The target was a DUF1934 domain-containing protein from Bacillaceae.

Target sequence: MENNPKEVAVELKTAIDDNGEMEYNTVRATGQLFQKSRMDVLSYEETAEDGSPIKNMITIYSDRVAVKRTGLVNMHQHFRERKTSENVFQHPHGNIHMETFTNTITYQALSDNQKGMLIIDYVVKLNGQDERNHQLTLTIRHKEGL

Starting binder sequence: MDDEDYTEDEREMLREHRRLIEARRSGDPRVHFWNFEEFVELIATSPEREALLDELARSGAGYVRKYVEALQ

Predicted complex (target, then binder):
């Protein structure tokens, strides 16, 4: 039984291994989760340091994940296990090419007794630069009990 | 009912994304793709430098920061 949309707390962690030098980023936000028969859609908004909005949409299918980010830079990234996808990092004055190879995708959907969790291990080449290992960890919780 | 699979905004973005990839593959000079050094220099000289670096970090390109800092 679907209960859509749900108000949720979102935590997105990214880890990048830049040749042994780790870079970490954590974002916390509130958003809305739509759980449908063929996909789950998470939408949330962040505020950049200059006050402008950054809009996020993460769509989780059974066989792939799409991440759309709209802000100062526009990005649309696709993940499919053991596949390479091409993405573009759009800036008003030009574009930069990305290649993403997805190692694994692990997804546990949000339910009454389980938090939602998405883990993606992947490798990125930015405009042909050396490959870097990435891990994205998304945690989704009911907003209840604020 | 099929509208629930994608929004119109998502469909438009997917079409634009595909167009840009095709333009790059065909070498279309009307669509500009930065090489890495140009991209780093663009960020380093931008008045929006920190906001750009923050968005890059959220987009899996946070390591670009150390290259930008090396130019300073």
């Amino acid at each position: 039984m679907e209960n859509n949309p749900k108000e949720v707390a979102v935590e997105l962690k990214t880890a990048i291994d830049d040749n042994g030098e780790m870079e970490y980023n954590t974002v916390r936000a509130t958003g809305q989760l739509f759980q449908k028969s063929r996909m789950d859609v998470l939408s949330y908004e962040e505020t950049a340091e200059d006050g402008s909005p950054i809009k996020n949409m993460i769509t989780i299918y059974s066989d792939r994940v799409a991440v759309k980010r709209t802000g100062l830079v526009n990005m649309h990234q696709h993940f499919r296990e053991r596949k390479t996808s091409e993405n573009v990092f759009q800036h008003p004055h030009g574009n930069i090419h990305m290649e993403t190879f997805t190692n694994t995708i692990t997804y546990q959907a949000l339910s009454d007794n389980q938090k939602g969790m998405l883990i993606i291990d992947y490798v990125v080449k930015l405009n042909g630069q050396d490959e870097r290992n990435h891990q994205l960890t998304l945690t989704i919780r009911h907003k209840e009990g604020l | 009912m099929d509208d629930e699979d994608y929004t119109e905004d998502e469909r438009e973005m997917l079409r634009e994304h595909r167009r840009l990839i095709e333009a790059r593959r065909s070498g279309d000079p009307r669509v500009h793709f930065w090489n890495f050094e140009e991209f780093v220099e663009l960020i380093a000289t931008s008045p929006e430098r920190e906001a750009l670096l923050d968005e890059l970090a959220r987009s899996g390109a946070g390591y670009v920061r150390k290259y930008v800092e090396a130019l300073q």

All structures and binding effects described here were predicted, not measured.

## Mutant 1: E16H

E16H replaced a helix 1 glutamate that only grazed target Q90. The mutant ranked worse than the starting design, which remained the running best. It could not be placed reliably on the target, and so marginal an original contact did not explain the decline.

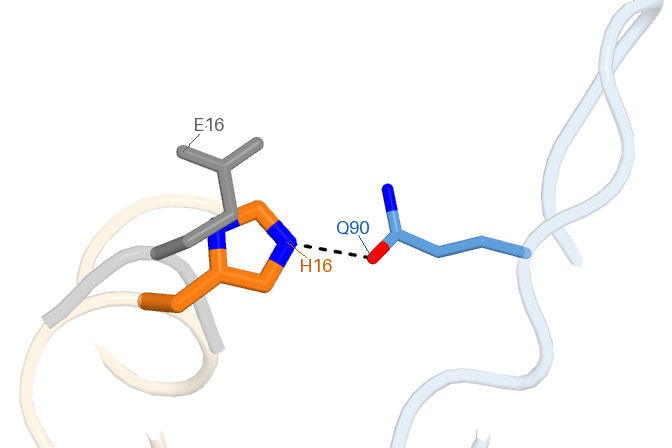
E16H beside target Q90, with the old side chain in gray, the new one in orange and target residues in blue. The close-ups each come from a single predicted structure, whose polar contacts are dashed; the text follows the consensus of the predictions, so the two can differ.

## Mutant 2: D5S

D5S removed a negative charge from helix 1, at a position with no persistent target contact. Computed binding was essentially unchanged. The serine lay against target V41, and binder R24 gained hydrogen bonds to target H97 and N127, without net benefit.

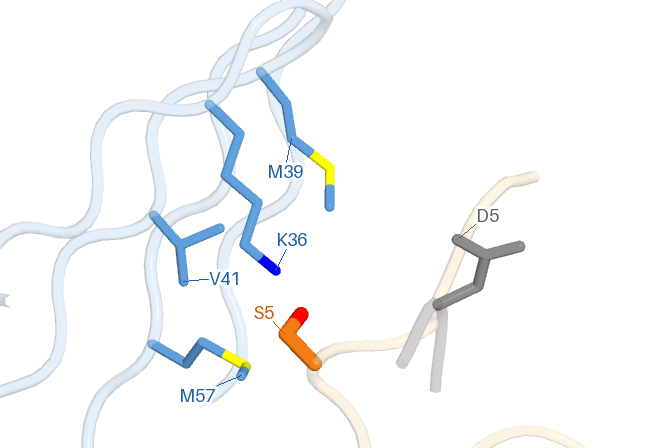
D5S near target K36, M39, V41 and M57, with the old binder superimposed on the new pose.

## Mutant 3: H17S/F33V

Binder H17, in helix 1, had rested on target N87 and V88, and loop residue F33 on target V88, N95, I96 and H97. The calculation disfavored H17S/F33V and gave no dependable binding geometry. Replacing two rings with small side chains probably reduced packing around target V88, although their effects were not separated.

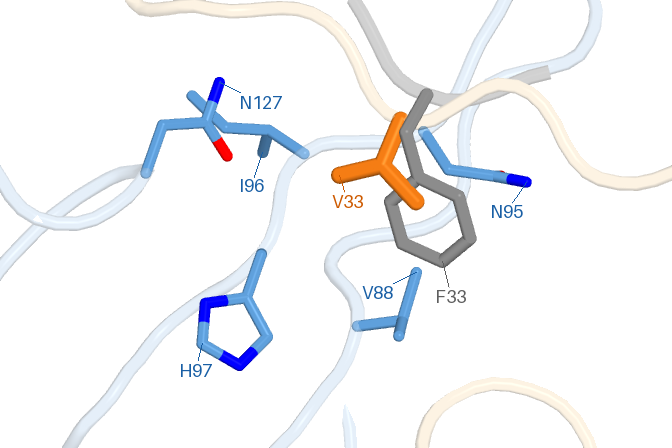
F33V with target V88, N95, I96, H97 and N127.

## Mutant 4: V31Q/H32Y

V31Q/H32Y altered the same binder loop, where V31 had brushed target N95 and H32 had hydrogen-bonded to it through the backbone. The pair was predicted to be harmful. The bound arrangement was uncertain, but the new side chains may have disturbed the loop conformation needed for backbone pairing.

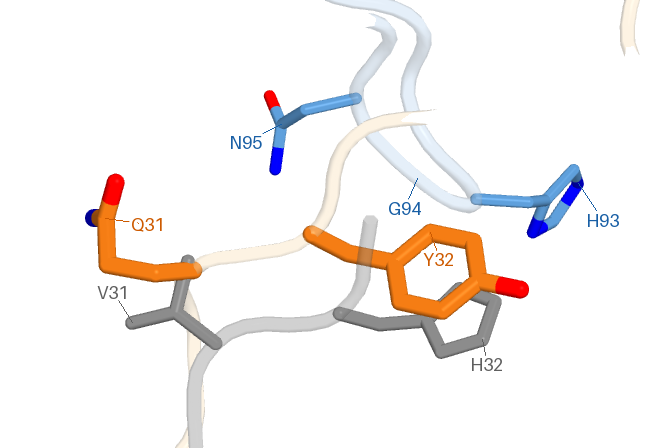
V31Q/H32Y overlaid on the earlier design's pose, with target H93, G94 and N95.

## Mutant 5: R24E/N35T/Y63F

Before these substitutions, binder R24 contacted target H97, binder N35 grazed target N127, and Y63 in helix 4 lay against target I16, D18, L126 and R132. The mutant ranked level with the running best. Binder E24 and T35 made only marginal contacts, while F63 met target L126, Q129 and R132. The tyrosine hydroxyl thus appeared dispensable in this combination.

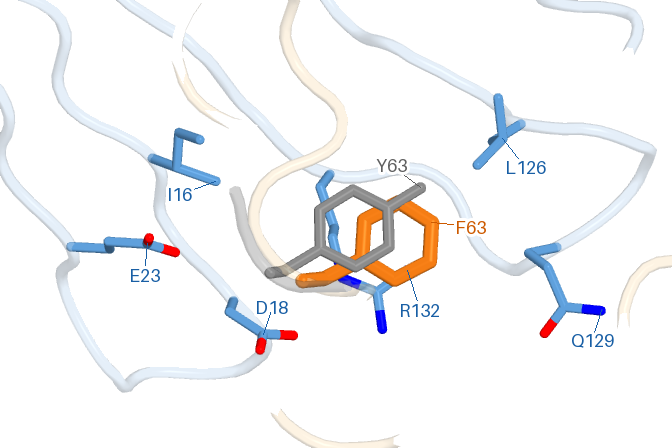
Y63F among target I16, D18, E23, L126, Q129 and R132.

## Mutant 6: K66R

K66R exchanged a helix 4 lysine that formed salt bridges with target D18 and E21. It was predicted to be harmless but offered no advantage. Arginine preserved both bridges, suggesting that either positive side chain suited this acidic patch.

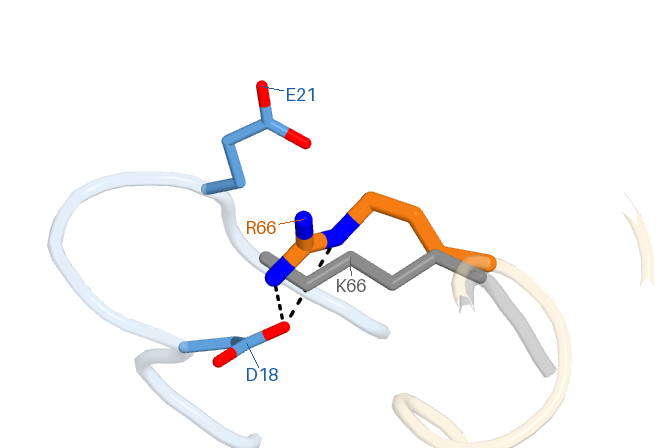
K66R beside target D18 and E21.

## Mutant 7: F33T

F33T changed only the loop phenylalanine that covered target V88, N95, I96 and H97. Computed binding went down, and no reliable complex emerged. A small, polar threonine probably could not replace the ring's broad packing surface, consistent with the earlier mutant containing F33V.

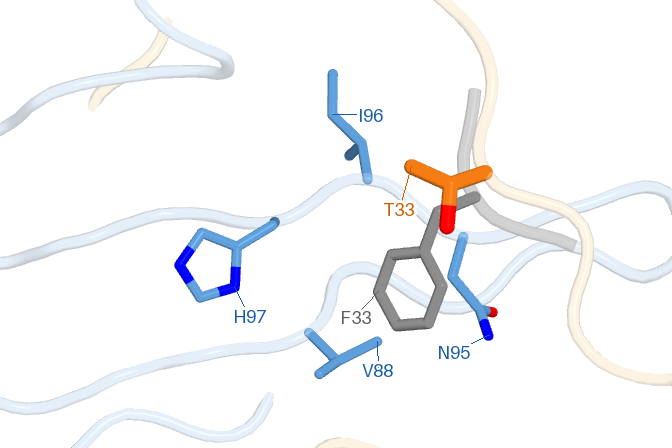
F33T with target V88, N95, I96 and H97.

## Mutant 8: M13Q

M13Q placed an amide in helix 1, where methionine had touched target K68 and H76. The ranking was about the same, and the starting design was kept. Glutamine retained only the K68 contact, while binder H17 gained a hydrogen bond to the target H76 backbone and binder E55 lost contacts with target G71 to V73. These shifts may have offset one another.

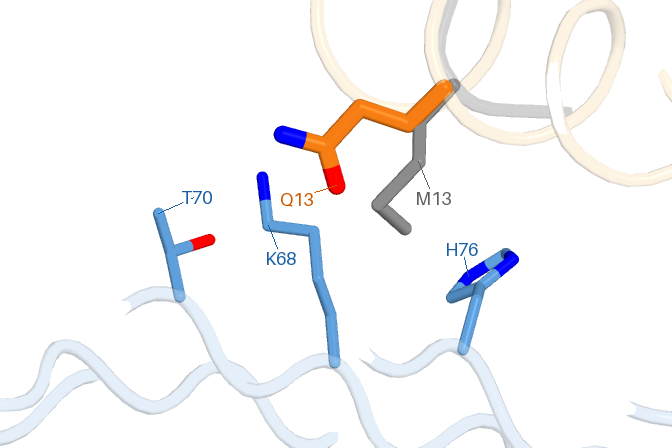
M13Q near target K68, T70 and H76.

## Mutant 9: I21L/A61L/Y63W

Binder I21 had rested on target E86 and V88. In helix 4, A61 had scarcely reached target I16, while Y63 contacted target I16, D18, L126 and R132. I21L/A61L/Y63W ranked far better and became the running best.

Binder L21 kept the same partners, L61 reached target F89, and W63 lay against target D18, L126, Q129 and R132. The backbones of binder G62 and W63 also hydrogen-bonded to target E23. Larger hydrophobic side chains plausibly seated helix 4 more snugly, but no substitution was tested alone.

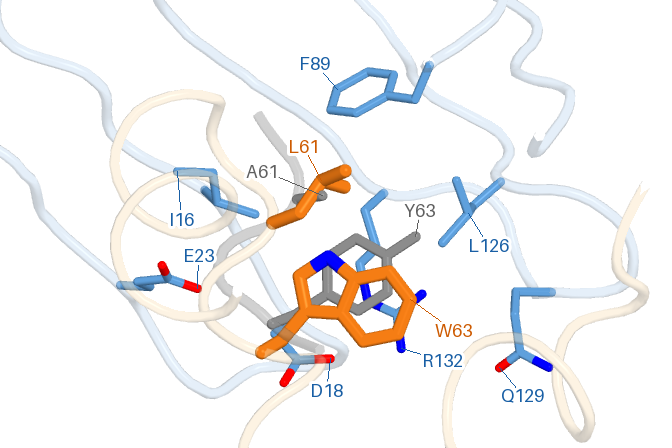
Y63W and A61L among target I16, D18, E23, F89, L126, Q129 and R132.

## Mutant 10: E16L/H17D/R24L

These substitutions all fell in helix 1. Binder E16 had skimmed target Q90, and R24 had contacted target H97. Binder H17 had packed against target N87 and V88 and hydrogen-bonded to the E86 backbone. The mutant was strongly disfavored by the calculation and lacked a trustworthy pose. One possible cause was the exchange of a ring for a short, negative side chain near the target's acidic E86.

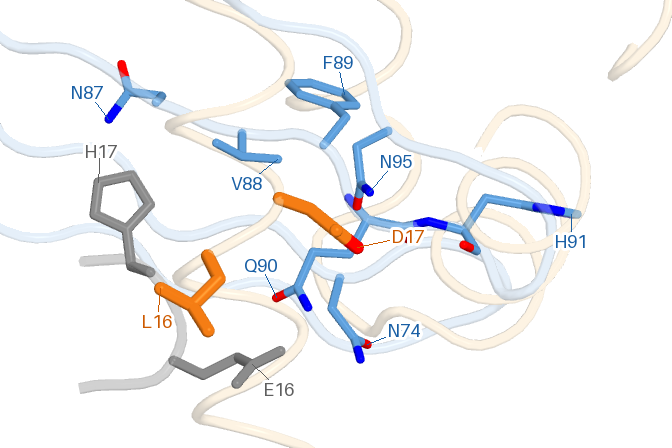
H17D and E16L overlaid on the earlier design's pose, with target residues including N87, V88 and Q90.

## Mutant 11: R24Y/W34H/F39Y

Binder R24 had touched target H97, and F39 in helix 2 had contacted target I96 and L126. Loop residue W34 had covered target H93 to N95, with backbone hydrogen bonds to N95 and N127. With R24Y/W34H/F39Y, computed binding went down sharply, and placement on the target was uncertain. The smaller ring at 34 or a hydroxyl facing hydrophobic partners at 39 could have contributed.

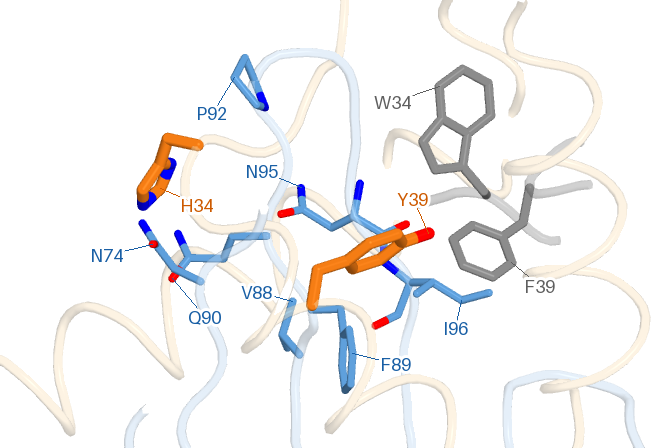
W34H and F39Y overlaid on the earlier design's pose, with target residues including F89, P92, N95 and I96.

## Mutant 12: D5F/L21I/F33W

Binder D5 had only brushed target R38, M39, Y61 and R64, whereas L21 contacted target E86 and V88, and F33 target V88, N95 and I96. D5F/L21I/F33W was predicted to be neutral and was not retained. Binder F5 met a largely hydrophobic patch including target F34, M39, V41 and M57, I21 added target N87, and W33 added target H97. Loss of the backbone hydrogen bonds between binder H32 and target N95 may have cancelled these gains.

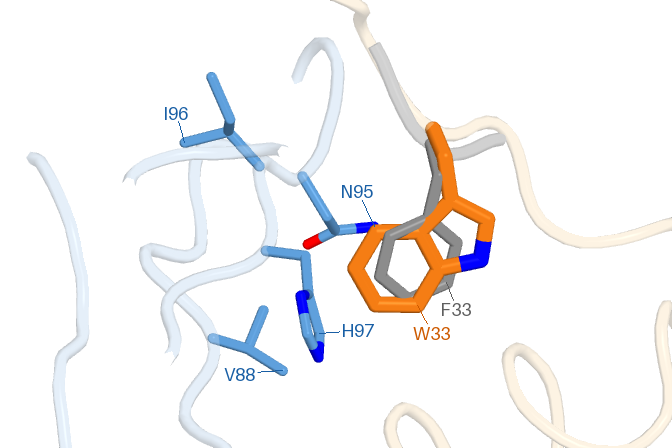
F33W with target V88, N95, I96 and H97.

## Mutant 13: F33W/N35T

F33W/N35T changed two loop residues, the first lying on target V88, N95 and I96 and the second grazing target N127. The pair was predicted to be helpful and was carried forward. Binder W33 extended to target H97, this time without loss of the neighboring backbone bonds, while T35 remained peripheral. The larger ring offered a plausible explanation, though a contribution from threonine could not be excluded.

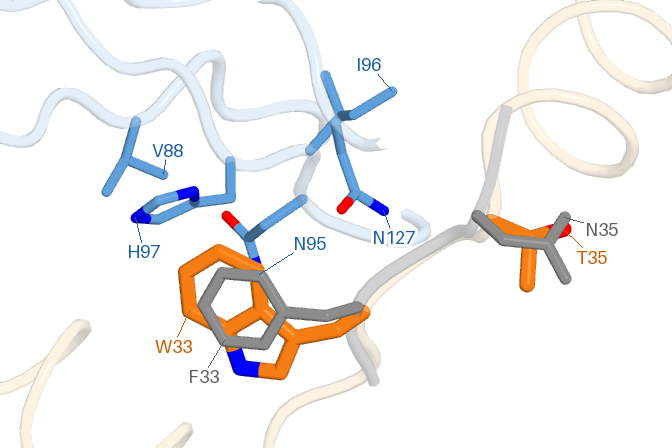
F33W/N35T with target V88, N95, I96, H97 and N127.

## Mutant 14: Y6A/E55N/Y67Q

Binder Y6 had contacted target R64, and Y67 had skimmed target Q129 and R132. In helix 3, E55 had packed against target I54, G71 and L72 and hydrogen-bonded to the L72 and V73 backbone. Y6A/E55N/Y67Q ranked about the same and was not adopted. Binder N55 touched only target V73, and A6 and Q67 made little or no contact, so the lost interactions appeared to matter little.

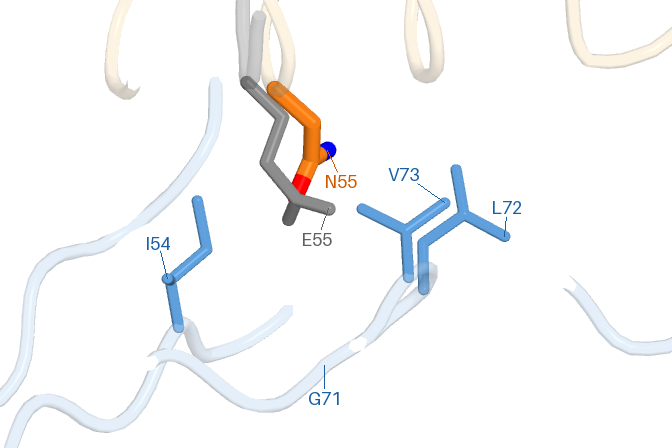
E55N near target I54, G71, L72 and V73.

## Mutant 15: L42F

L42F replaced a helix 2 leucine that hardly reached target H91 and H93. The calculation favored this mutant, making it the running best. Phenylalanine packed against both histidines, probably because its longer, flat side chain filled space that leucine had left open.

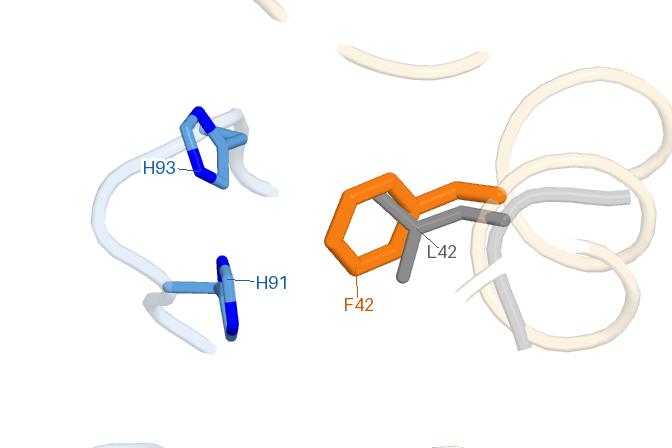
L42F beside target H91 and H93.

## Mutant 16: E10I/E48D/L52P

Binder E10 had contacted target A66, loop residue E48 had brushed target L72 and H91, and L52 had rested on target L72. E10I/E48D/L52P ranked worse than the running best. None of the new residues held a stable target contact, and proline, lacking a backbone hydrogen-bond donor, may also have distorted helix 3.

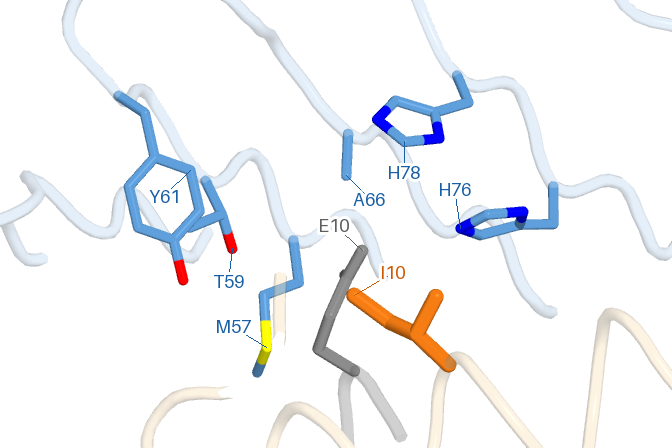
E10I with target M57, T59, Y61, A66, H76 and H78.

## Mutant 17: Y6L/H17E/F36L

Binder Y6 had no lasting partner, H17 engaged target H76, N87 and the E86 backbone, and F36 in helix 2 lay on target L126 and Q129. Y6L/H17E/F36L was predicted to be harmful. Binder L6 grazed target M57, E17 contacted target N87 and V88 and bonded to the latter's backbone, and L36 made only a backbone hydrogen bond to target Q129. Lost aromatic packing or added negative charge near target E86 may have been responsible.

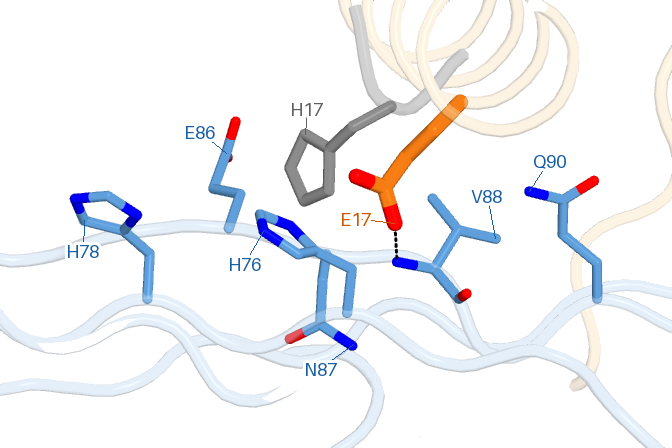
H17E among target H76, H78, E86, N87, V88 and Q90.

## Final design and target preferences

Mutant 15 was best overall. It carried I21L/F33W/N35T/L42F/A61L/Y63W, ranked far better than the start and had a confidently predicted interface.

Final binder sequence: MDDEDYTEDEREMLREHRRLLEARRSGDPRVHWWTFEEFVEFIATSPEREALLDELARSGLGWVRKYVEALQ

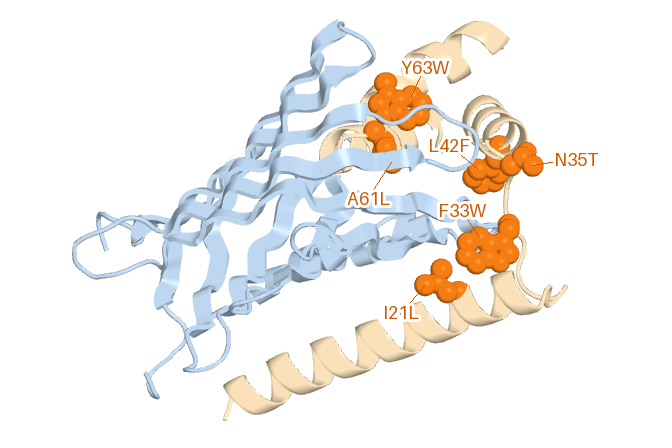
The final complex, with the target in pale blue, the binder in pale orange and side chains differing from the start as orange spheres.

The predictions favored large aromatic binder residues around target V88 to H97 and L126: tryptophan at 33 and 34, and phenylalanine at 36, 39 and 42, alongside backbone pairing of binder 32 and 34 with target N95. In helix 4, they favored leucine at 61 against target F89 together with tryptophan at 63, while either lysine or arginine at 66 suited target D18. Only the gain from L42F was isolated.

The calculations argued against a small side chain at binder 33 and histidine at 16. On the weaker evidence of combined substitutions, they also disfavored replacing binder H17 with serine or an acid, altering V31 and H32, shrinking W34 or F36, and placing proline at 52. Binder positions 5, 13, 55 and 67 appeared more tolerant, and extra contacts alone did not ensure better predicted binding.